The starting design is a 122-residue nanobody set against a mostly helical PRD domain-containing protein from Bacillaceae, possibly one domain of a larger chain. All three binding loops reach the target, with some help from the framework. Every structure and binding outcome here is computed, not measured.

Target: MSSLKKRLEILYENKAITHLSKEICESAIDRFIKPDQEESYAMLVTHLAMAITRHERKEAMEGPPEEMMAEIRQSFHLSEAEEKVNWIEAKMPGFPEEEKQFLLMHFVSALNNEKREGLG

Starting nanobody: QVQLQESGGGLVQPGGSLRLSCSASGSRGFLLSMGWYRQALGKQRELVANIDYGGLTIYIDSVKGRFTISRDNAKNMVYLQMNSLKPEDTAVYFCNAEASGLGGGLYEDDYWGQGTQVTVSS

Computed backbone of the complex, before any changes:
């Protein structure tokens, strides 16, 4: 079992996330994350699991501050991050804009971390 | 780089209370979430409580109603109020923070304190 999927299992067993959240996150891991990149995506997967769970529980949150949004808009990774967020949103109709904005940040950050690790 | 410093651990009798504190210093960027994990002897580190940027909290079931996480964003502090402590709460408690660098290309990093021992024993 991948380290990310093991993390999701622990969160689910402790009722921190829902079954649907775990399933969607496992699908995202399989689609987007190579086994040798799991460390770079640990924060993304955890935040995605929490975001889906908040959505299911109808819990609202504020979006990222404007300074962060400005950096997201300037990222070379923006287009790729948007495609990934759109894929996730398609699995969850009505997913809040504020949560999509944080997901964009997390995908941009994960893609940047791949470069910092000297991606072989 | 973010440095995390825990305080407030110690020895307490069952039914007692402790308040853990964690300060984040040297930060550059945005603290996305702060939280507490614990590791009992011979066990894997487990989440206890997390509080994200917007103030939403998550607790594991075994601490709900007894523990309260809070954060002071102006001071970059997170707190864990632990009431009605039980022997099974005995563990090293680790502060965790997740941060994203502003002006640095939005690299996310995960930071951990060195841990503070909580022992609940009669």
């Amino acid at each position: 079992m991948s380290s990310l999927k093991k993390r999701l299992e622990i969160l689910y067993e402790n009722k921190a996330i829902t079954h649907l959240s775990k399933e969607i996150c496992e699908s995202a891991i399989d689609r987007f994350i190579k086994p040798d990149q799991e460390e770079s995506y640990a924060m993304l997967v955890t935040h995605l699991a929490m975001a889906i769970t908040r959505h299911e529980r109808k819990e609202a949150m504020e979006g990222p501050p404007e300074e962060m949004m400005a950096e997201i808009r300037q990222s070379f990774h923006l287009s790729e991050a948007e495609e990934k967020v759109n894929w996730i949103e398609a699995k969850m109709p009505g997913f809040p804009e504020e949560e999509k904005q944080f997901l964009l940040m997390h995908f941009v950050s994960a893609l940047n971390n791949e470069k910092r690790e000297g991606l072989g | 780089q973010v440095q995390l410093q825990e305080s407030g651990g110690g020895l307490v009798q069952p039914g007692g209370s402790l308040r853990l504190s964690c300060s984040a210093s040297g930060s550059r960027g945005f603290l996305l979430s702060m939280g507490w994990y614990r590791q009992a002897l011979g066990k894997q580190r487990e989440l206890v409580a997390n509080i994200d940027y917007g103030g939403l909290t998550i607790y594991i079931d075994s601490v709900k109603g007894r523990f309260t996480i809070s954060r002071d964003n102006a001071k970059n502090m997170v707190y864990l109020q632990m009431n009605s402590l039980k022997p099974e709460d005995t563990a090293v408690y680790f502060c965790n923070a997740e941060a994203s660098g502003l002006g640095g290309g939005l690299y996310e990093d995960d930071y951990w304190g060195q841990g503070t021992q909580v022992t609940v024993s009669s």

Numbering runs sequentially along each chain, with no antibody scheme. In CDR1, the binder's Phe30 and Leu32 cover the target's Pro65, Met68 and Met105. In CDR2, Asp52 forms a salt bridge with the target's Arg54, while CDR3 lies along the helices carrying the target's Glu71 and Ser109. Mutated residues always belong to the binder, and the residues they touch belong to the target.

Round 1 changes tyrosine 53 to glycine, serine 100 to glutamate and glycine 104 to asparagine. Tyr53 rests on Phe102, while in CDR3 Ser100 grazes Met68, Met105 and Ser109, and Gly104 brushes Glu71. Swapped into the starting design, these mutations impair predicted binding. No reliable pose emerges. Losing an aromatic ring and putting a charge beside two methionines could both be costly.

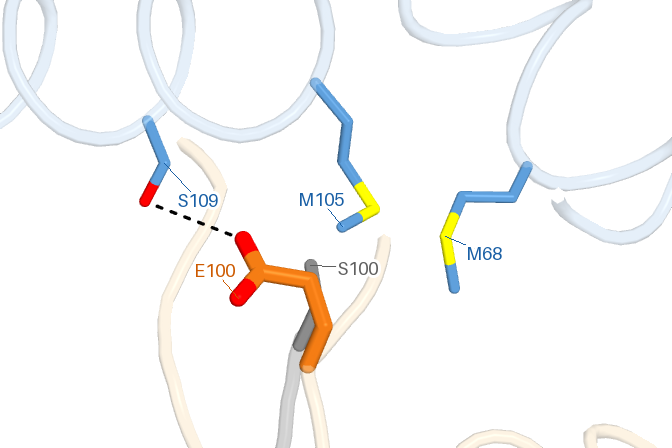
Serine 100 to glutamate near Met68, Met105 and Ser109, with the old side chain gray, the new one orange and the target's residues blue. The close-ups each come from a single predicted structure, whose polar contacts are dashed; the text goes by what most predictions agree on, which may be fewer bonds.

Round 2 returns to the start and changes glycine 104 to proline, glycine 105 to histidine and glutamate 108 to aspartate. Gly104 skims Glu71, the Gly105 backbone hydrogen bonds to Asn112, and Glu108 lies against Met43, Met105 and Ser109 while bonding to His106 and Asn113. If these mutations are made, the binder is expected to bind worse. Its placement becomes uncertain, perhaps because replacing adjacent glycines restricts how CDR3 can bend.

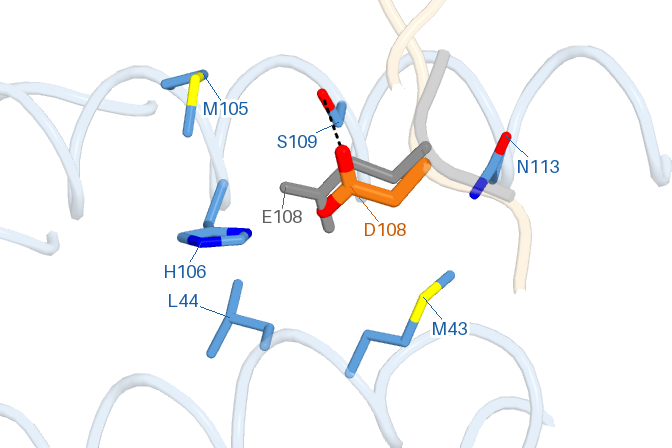
Glutamate 108 to aspartate, with the target's Met43, Met105, His106 and Ser109.

Round 3 tries tyrosine 53 to leucine, glycine 103 to serine and tyrosine 107 to arginine. These positions meet Phe102, Glu71 (through the backbone), and Asn112 and Arg116, respectively. The variant should, by prediction, bind less tightly than the starting design. It finds no convincing pose. Repulsion between the new arginine and the target's Arg116 is one possible cause.

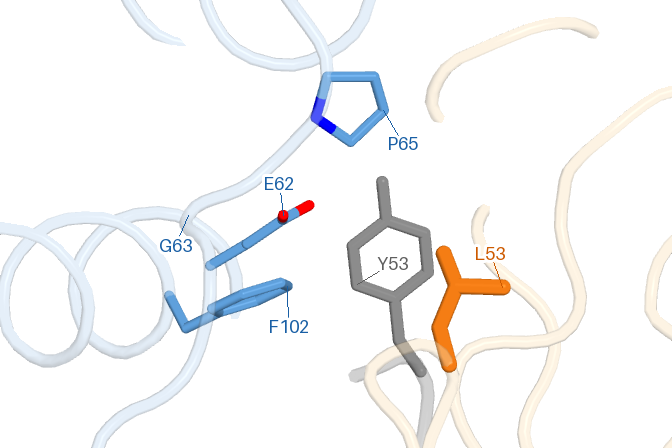
Tyrosine 53 to leucine, laid onto the earlier pose near the target's Pro65 and Phe102.

Round 4 changes serine 100 to methionine, tyrosine 107 to isoleucine and aspartate 110 to leucine. Ser100 only skirts its methionine patch, Tyr107 leans on Asn112 and Arg116, and Asp110 hardly reaches Met43. Built from the starting design, this variant is the stronger predicted binder, and it becomes the best design so far. Met100 packs against Met68, Met105 and Ser109, and Leu110 against Met43, though Ile107 makes little contact. The backbones of residues 104 and 105 gain hydrogen bonds to Glu71, and framework Lys64 gains one to the target's Asn14 backbone. Greasy side chains probably suit these methionines better than small polar ones.

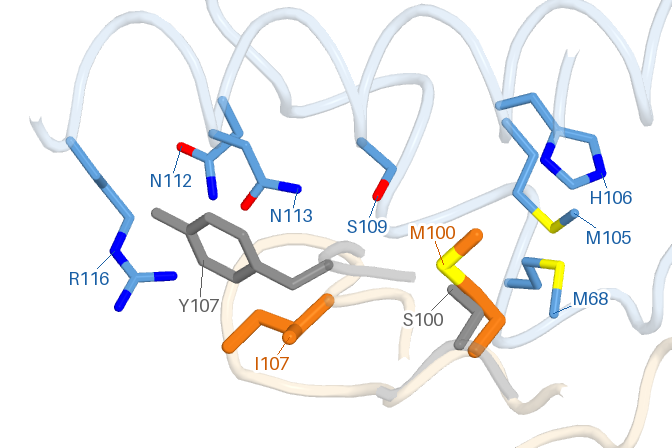
Serine 100 to methionine and tyrosine 107 to isoleucine, with the target's Met68, Met105, Ser109 and Arg116.

Round 5 changes isoleucine 107 to tyrosine, aspartate 109 to serine and leucine 110 to serine. Ile107 brushes Ser109 and Arg116, Asp109 brushes Met43, and Leu110 packs on Met43. The result is a predicted hit comparable to the best design so far, which stays in place. Tyr107 regains Asn112 and Arg116, while neither serine holds a contact. Either the gains and losses cancel, or these positions matter little.

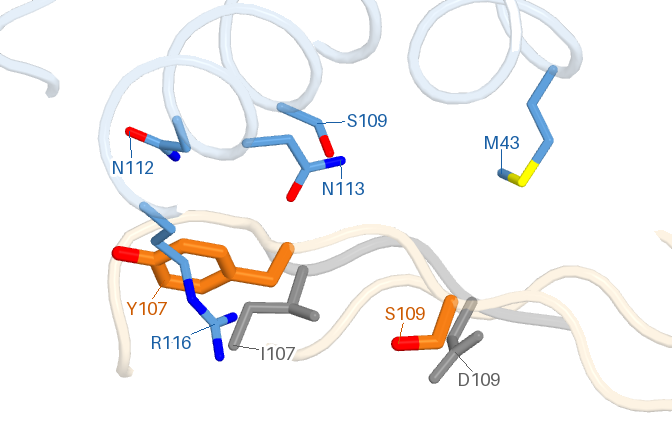
Isoleucine 107 to tyrosine and aspartate 109 to serine, with the target's Met43, Asn112 and Arg116.

Round 6 changes glycine 55 to asparagine, glycine 104 to asparagine and glutamate 108 to aspartate. Gly55 has no steady partner, the Gly104 backbone bonds to Glu71, and Glu108 touches Met43 and Ser109 and hydrogen bonds to His106. Predicted binding improves greatly, and all three mutations are carried forward. Asn55 remains free, Asn104 keeps the backbone bond, and Asp108 retains only Met43. Elsewhere, Tyr53 now hydrogen bonds to His106, Leu32 packs on that histidine, and Leu56 reaches Thr53. The shorter acid may leave His106 open to the other loops, though its effect is not isolated. Asn104 and Asp108 each appeared in a weaker variant earlier, so a losing combination need not condemn all its parts.

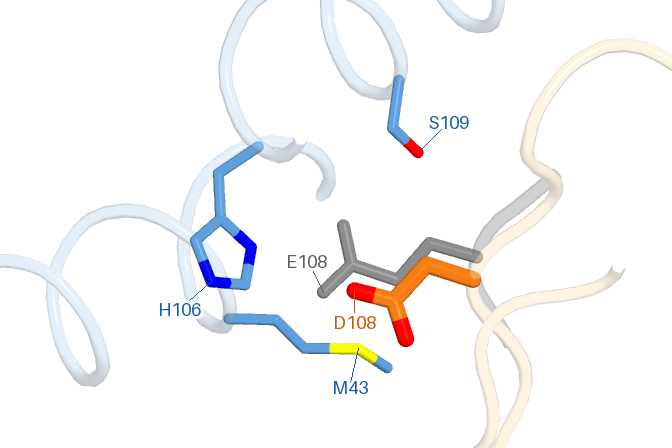
Glutamate 108 to aspartate, with the target's Met43, His106 and Ser109.

Round 7 tries tyrosine 53 to isoleucine, leucine 106 to asparagine and leucine 110 to valine. Besides its His106 bond, Tyr53 packs on His47, Met61 and Phe102. Leu106 sits against Glu71, Val108 and Ser109, and Leu110 against Met43. Swapped into the best design so far, the mutations severely impair predicted binding. No dependable pose remains. Isoleucine cannot supply tyrosine's hydroxyl, and asparagine is probably a poor substitute for a well-packed leucine.

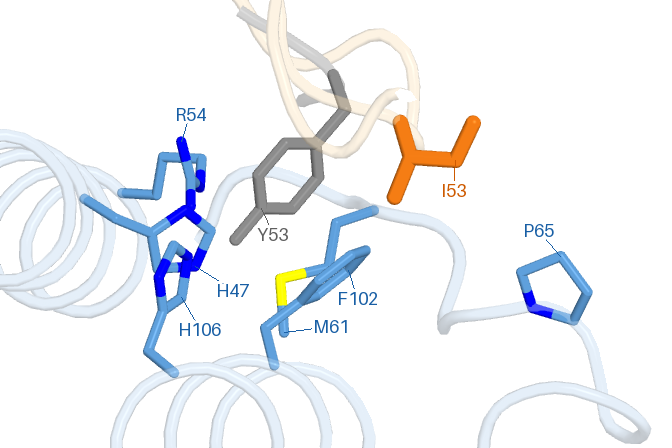
Tyrosine 53 to isoleucine, with the target's His47, Met61, Phe102 and His106.

Round 8 changes aspartate 52 to glutamate, leucine 56 to tryptophan and leucine 106 to arginine. Asp52 pairs with Arg54 and touches Met50, Leu56 covers Met50 and Thr53, and Leu106 packs between Glu71 and Ser109. With these mutations, the binder is expected to bind far worse. The pose shifts: Glu52 trades the salt bridge for contact with Met61, Trp56 meets Arg54, Glu59 and Met61, and Arg106 moves to Asn113. The larger side chains seem not to fit the original arrangement.

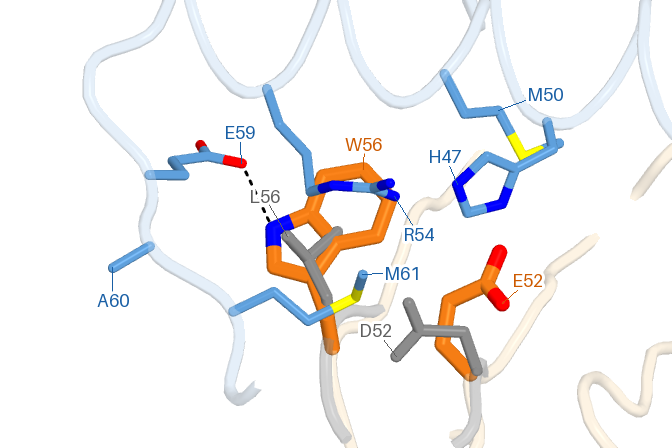
Leucine 56 to tryptophan and aspartate 52 to glutamate near the target's Met50, Arg54, Glu59 and Met61, with the old binder laid onto the new pose.

Round 9 changes leucine 31 to isoleucine, leucine 32 to asparagine and leucine 106 to isoleucine. Leu31 has no lasting contact, Leu32 covers Met105 and His106, and the Leu106 backbone bonds to Glu71 and Ser109. The modelled variant should bind much less tightly than the best design so far. Ile31 stays unengaged and Asn32 only grazes His47 and His106. Ile106 packs on Met68, Glu71 and Ile72, its backbone bonding to Asn112 instead. Tyr53 also loses its His106 bond. Both lost hydrophobic cover and altered branching could contribute.

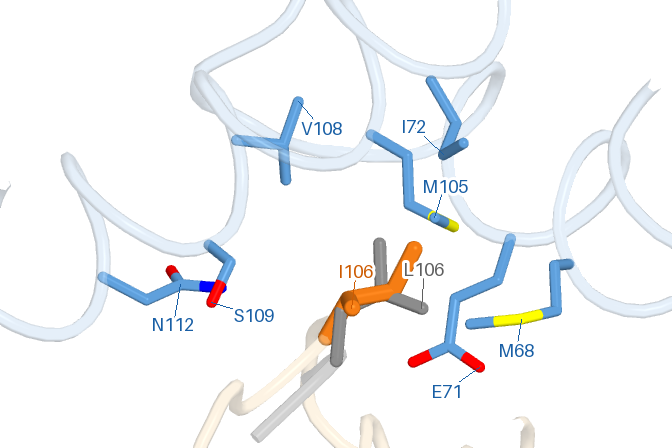
Leucine 106 to isoleucine, with the target's Met68, Glu71, Ile72, Ser109 and Asn112.

Round 10 brings phenylalanine 30 to leucine, glycine 54 to serine and glycine 105 to tyrosine. Phe30 covers Pro65, Met68 and Phe102, Gly54 skims Arg54 and Met61, and the Gly105 backbone bonds to Glu71 and Asn112. Built from the best design so far, this is much the weaker predicted binder. Leu30 and Tyr105 keep the old partners and Ser54 packs on Met61, so local contacts explain little. The cost may lie elsewhere, since Leu32 and Tyr53 both lose their hold on His106.

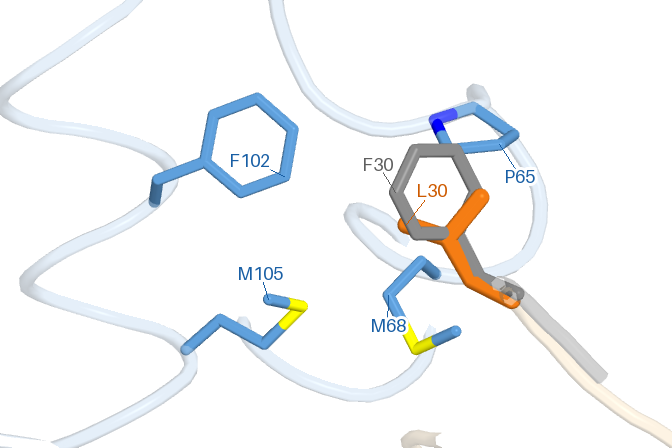
Phenylalanine 30 to leucine, with the target's Pro65, Met68 and Phe102.

Round 11 changes asparagine 55 to glycine, asparagine 104 to glycine and aspartate 108 to proline. Asn55 has no steady contact, the Asn104 backbone bonds to Glu71, and Asp108 touches Met43. The result is a far weaker predicted hit than the best design so far. Contacts at the mutated positions are unchanged, yet Tyr53 loses its His106 bond and Glu98 its packing on His47. These positions may act indirectly, by shaping the loops.

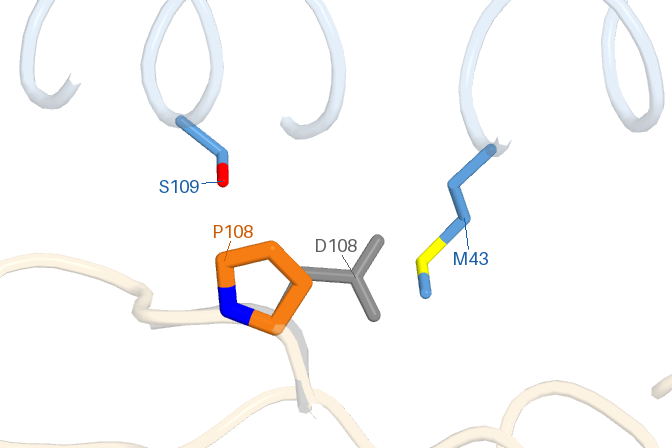
Aspartate 108 to proline, with the target's Met43 and Ser109.

Round 12 tries tyrosine 53 to lysine, tyrosine 59 to isoleucine and glutamate 98 to arginine. Tyr53 spans His47, Met61, Phe102 and His106, Tyr59 brushes Asn14, and Glu98 touches Met43 and hydrogen bonds to His47. Predicted binding worsens sharply. The nanobody shifts, and neither Ile59 nor Arg98 keeps a contact. Lys53 still bonds to His106 but packs on Met43, which suggests that this bond is not enough without the surrounding fit.

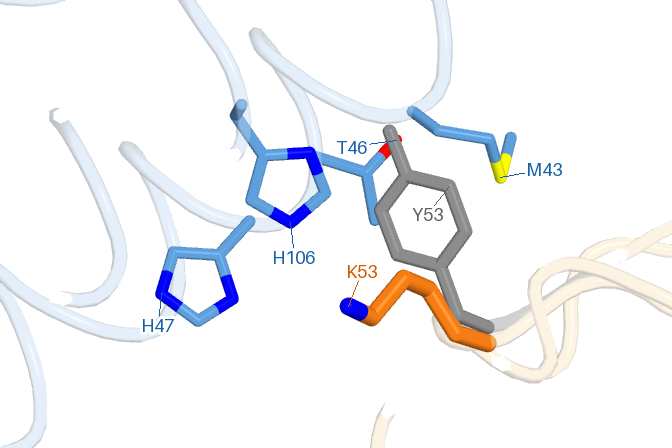
Tyrosine 53 to lysine near the target's Met43, His47 and His106, with the old binder laid onto the new pose.

Round 13 changes phenylalanine 30 to glycine, leucine 56 to methionine and isoleucine 58 to threonine. Phe30 covers the Pro65 patch, Leu56 touches Met50 and Thr53, and Ile58 nestles against Leu11, Ala16 and Met50. Introduced into the best design so far, the mutations badly impair predicted binding. The binder cannot be placed with confidence, plausibly because two separate patches lose hydrophobic cover at once.

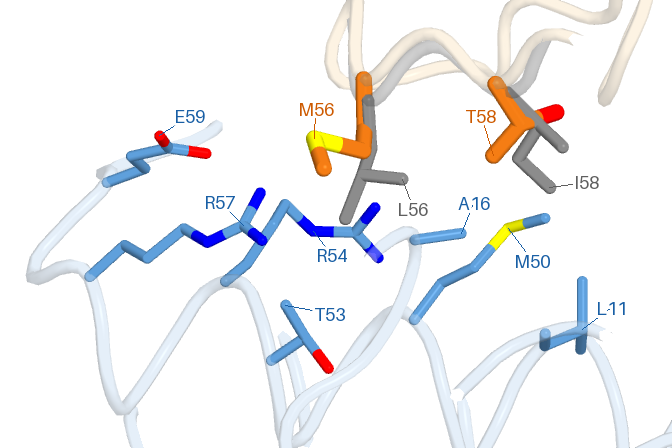
Leucine 56 to methionine and isoleucine 58 to threonine, laid onto the earlier pose near the target's Leu11, Ala16, Met50 and Thr53.

Round 14 changes isoleucine 58 to aspartate, glutamate 98 to tyrosine and leucine 106 to tyrosine. Ile58 occupies the patch by Leu11, Glu98 bonds to His47, and Leu106 packs on Glu71, Val108 and Ser109. If these mutations are made, the binder is predicted to bind much worse. No clear pose results. A charge among nonpolar residues at 58 and extra bulk at 106 are both plausible culprits.

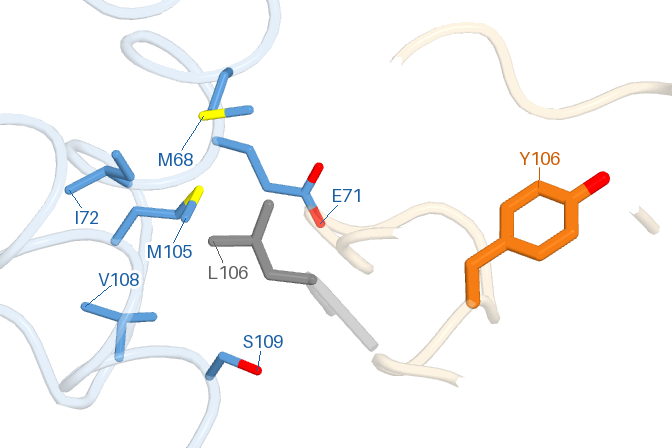
Leucine 106 to tyrosine, laid onto the earlier pose near the target's Glu71, Val108 and Ser109.

Round 15 combines phenylalanine 30 to leucine, glutamate 98 to tyrosine and leucine 110 to arginine. Phe30 rests on Pro65, Met68 and Phe102, Glu98 on Met43 and His47, and Leu110 on Met43. The modelled variant should bind far less tightly than the best design so far. Leu30 adds Met105, but Tyr98 keeps only Met43 and Arg110 has no steady partner. Tyr53 also lets go of His47 and His106, so disruption around the two histidines is a likely cause.

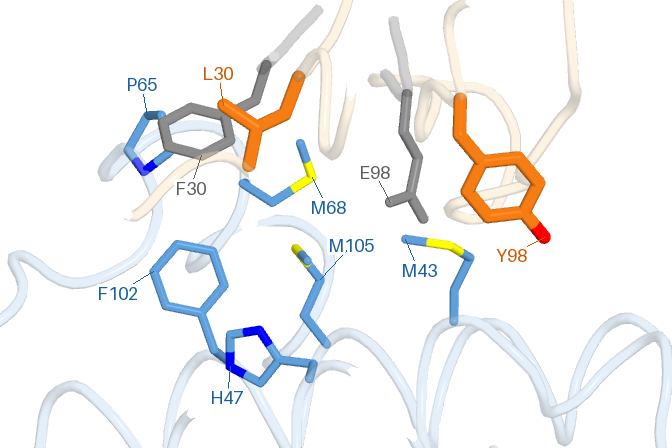
Phenylalanine 30 to leucine and glutamate 98 to tyrosine, with the target's Met43, His47, Pro65, Met68 and Phe102.

Round 16 changes aspartate 52 to serine, glycine 105 to alanine and isoleucine 107 to valine. Asp52 holds the Arg54 salt bridge, the Gly105 backbone bonds to Glu71 and Asn112, and Ile107 grazes Ser109 and Arg116. Against the best design so far, this variant is by far the weaker predicted binder. It has no trustworthy pose. Because a much larger tyrosine at 105 kept its backbone bonds, the missing salt bridge is a likelier explanation than alanine's size.

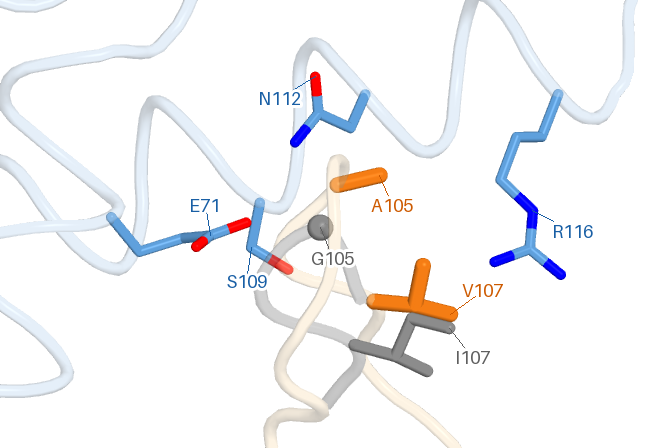
Glycine 105 to alanine and isoleucine 107 to valine, with the target's Glu71, Ser109, Asn112 and Arg116.

Round 17 changes phenylalanine 30 to tyrosine, alanine 99 to phenylalanine and glycine 101 to phenylalanine. Phe30 packs on Pro65, Met68 and Phe102, while the two CDR3 residues have no steady partners. The result is a stronger predicted hit than the best design so far, and it is kept. Tyr30 preserves the same contacts, and neither new phenylalanine settles on the target. Framework Ile60 and Asp61 gain contact with Asn14, while Leu32 leaves His106 and Leu110 leaves Met43. The rings might steady CDR3, but the contacts do not clearly explain the gain.

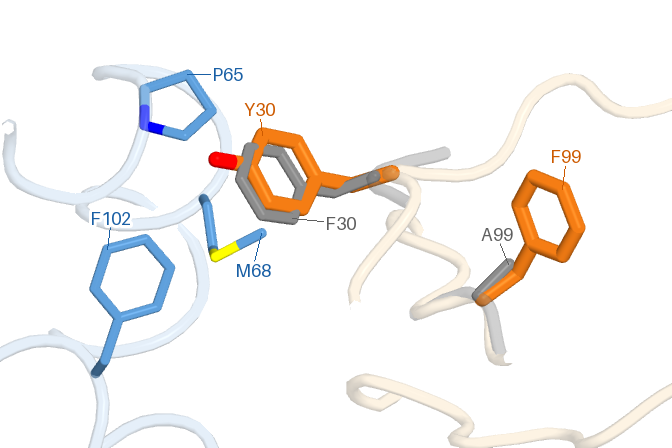
Phenylalanine 30 to tyrosine and alanine 99 to phenylalanine, with the target's Pro65, Met68 and Phe102.

This design, combining rounds 4, 6 and 17, is the best overall. It has a confidently modelled interface and is predicted to bind far better than the start.

Final nanobody: QVQLQESGGGLVQPGGSLRLSCSASGSRGYLLSMGWYRQALGKQRELVANIDYGNLTIYIDSVKGRFTISRDNAKNMVYLQMNSLKPEDTAVYFCNAEFMFLGNGLIDDLYWGQGTQVTVSS

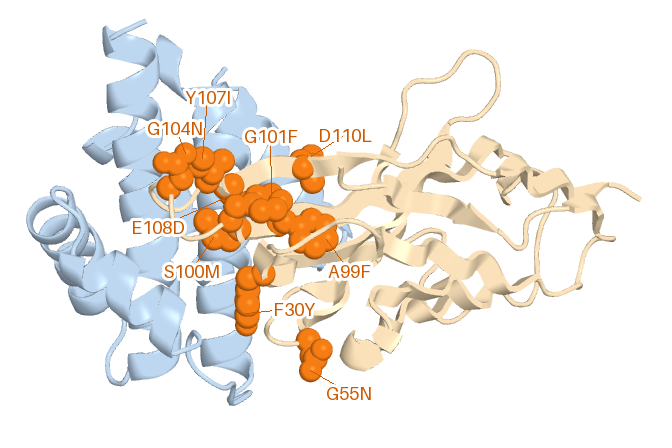
The whole final complex, with the target pale blue, the binder pale orange and side chains that differ from the start as orange spheres.

Since mutations always came in threes, the preferences at single positions are inferences. The predictions favor nonpolar cover for the target's methionine-rich surface: an aromatic ring at binder position 30 over Pro65, Met68 and Phe102, Leu32 and Met100 against Met105, and Leu56 and Ile58 around Met50. They also favor specific polar partners, with Asp52 for the target's Arg54, Glu98 for His47 and Tyr53 for His106, alongside the short Asp108. CDR3 does best with its backbone bonded to the target's Glu71, Ser109 and Asn112, and with leucine at 106. The binder's framework adds contacts at the target's Asn14 and Lys15, while binder positions 107, 109 and 110 look more forgiving.

The changes to avoid are those that recur in weaker predictions: replacing Tyr53 or Leu106, breaking the Asp52 salt bridge, swapping out Glu98, and putting polar or charged side chains on the nonpolar patches.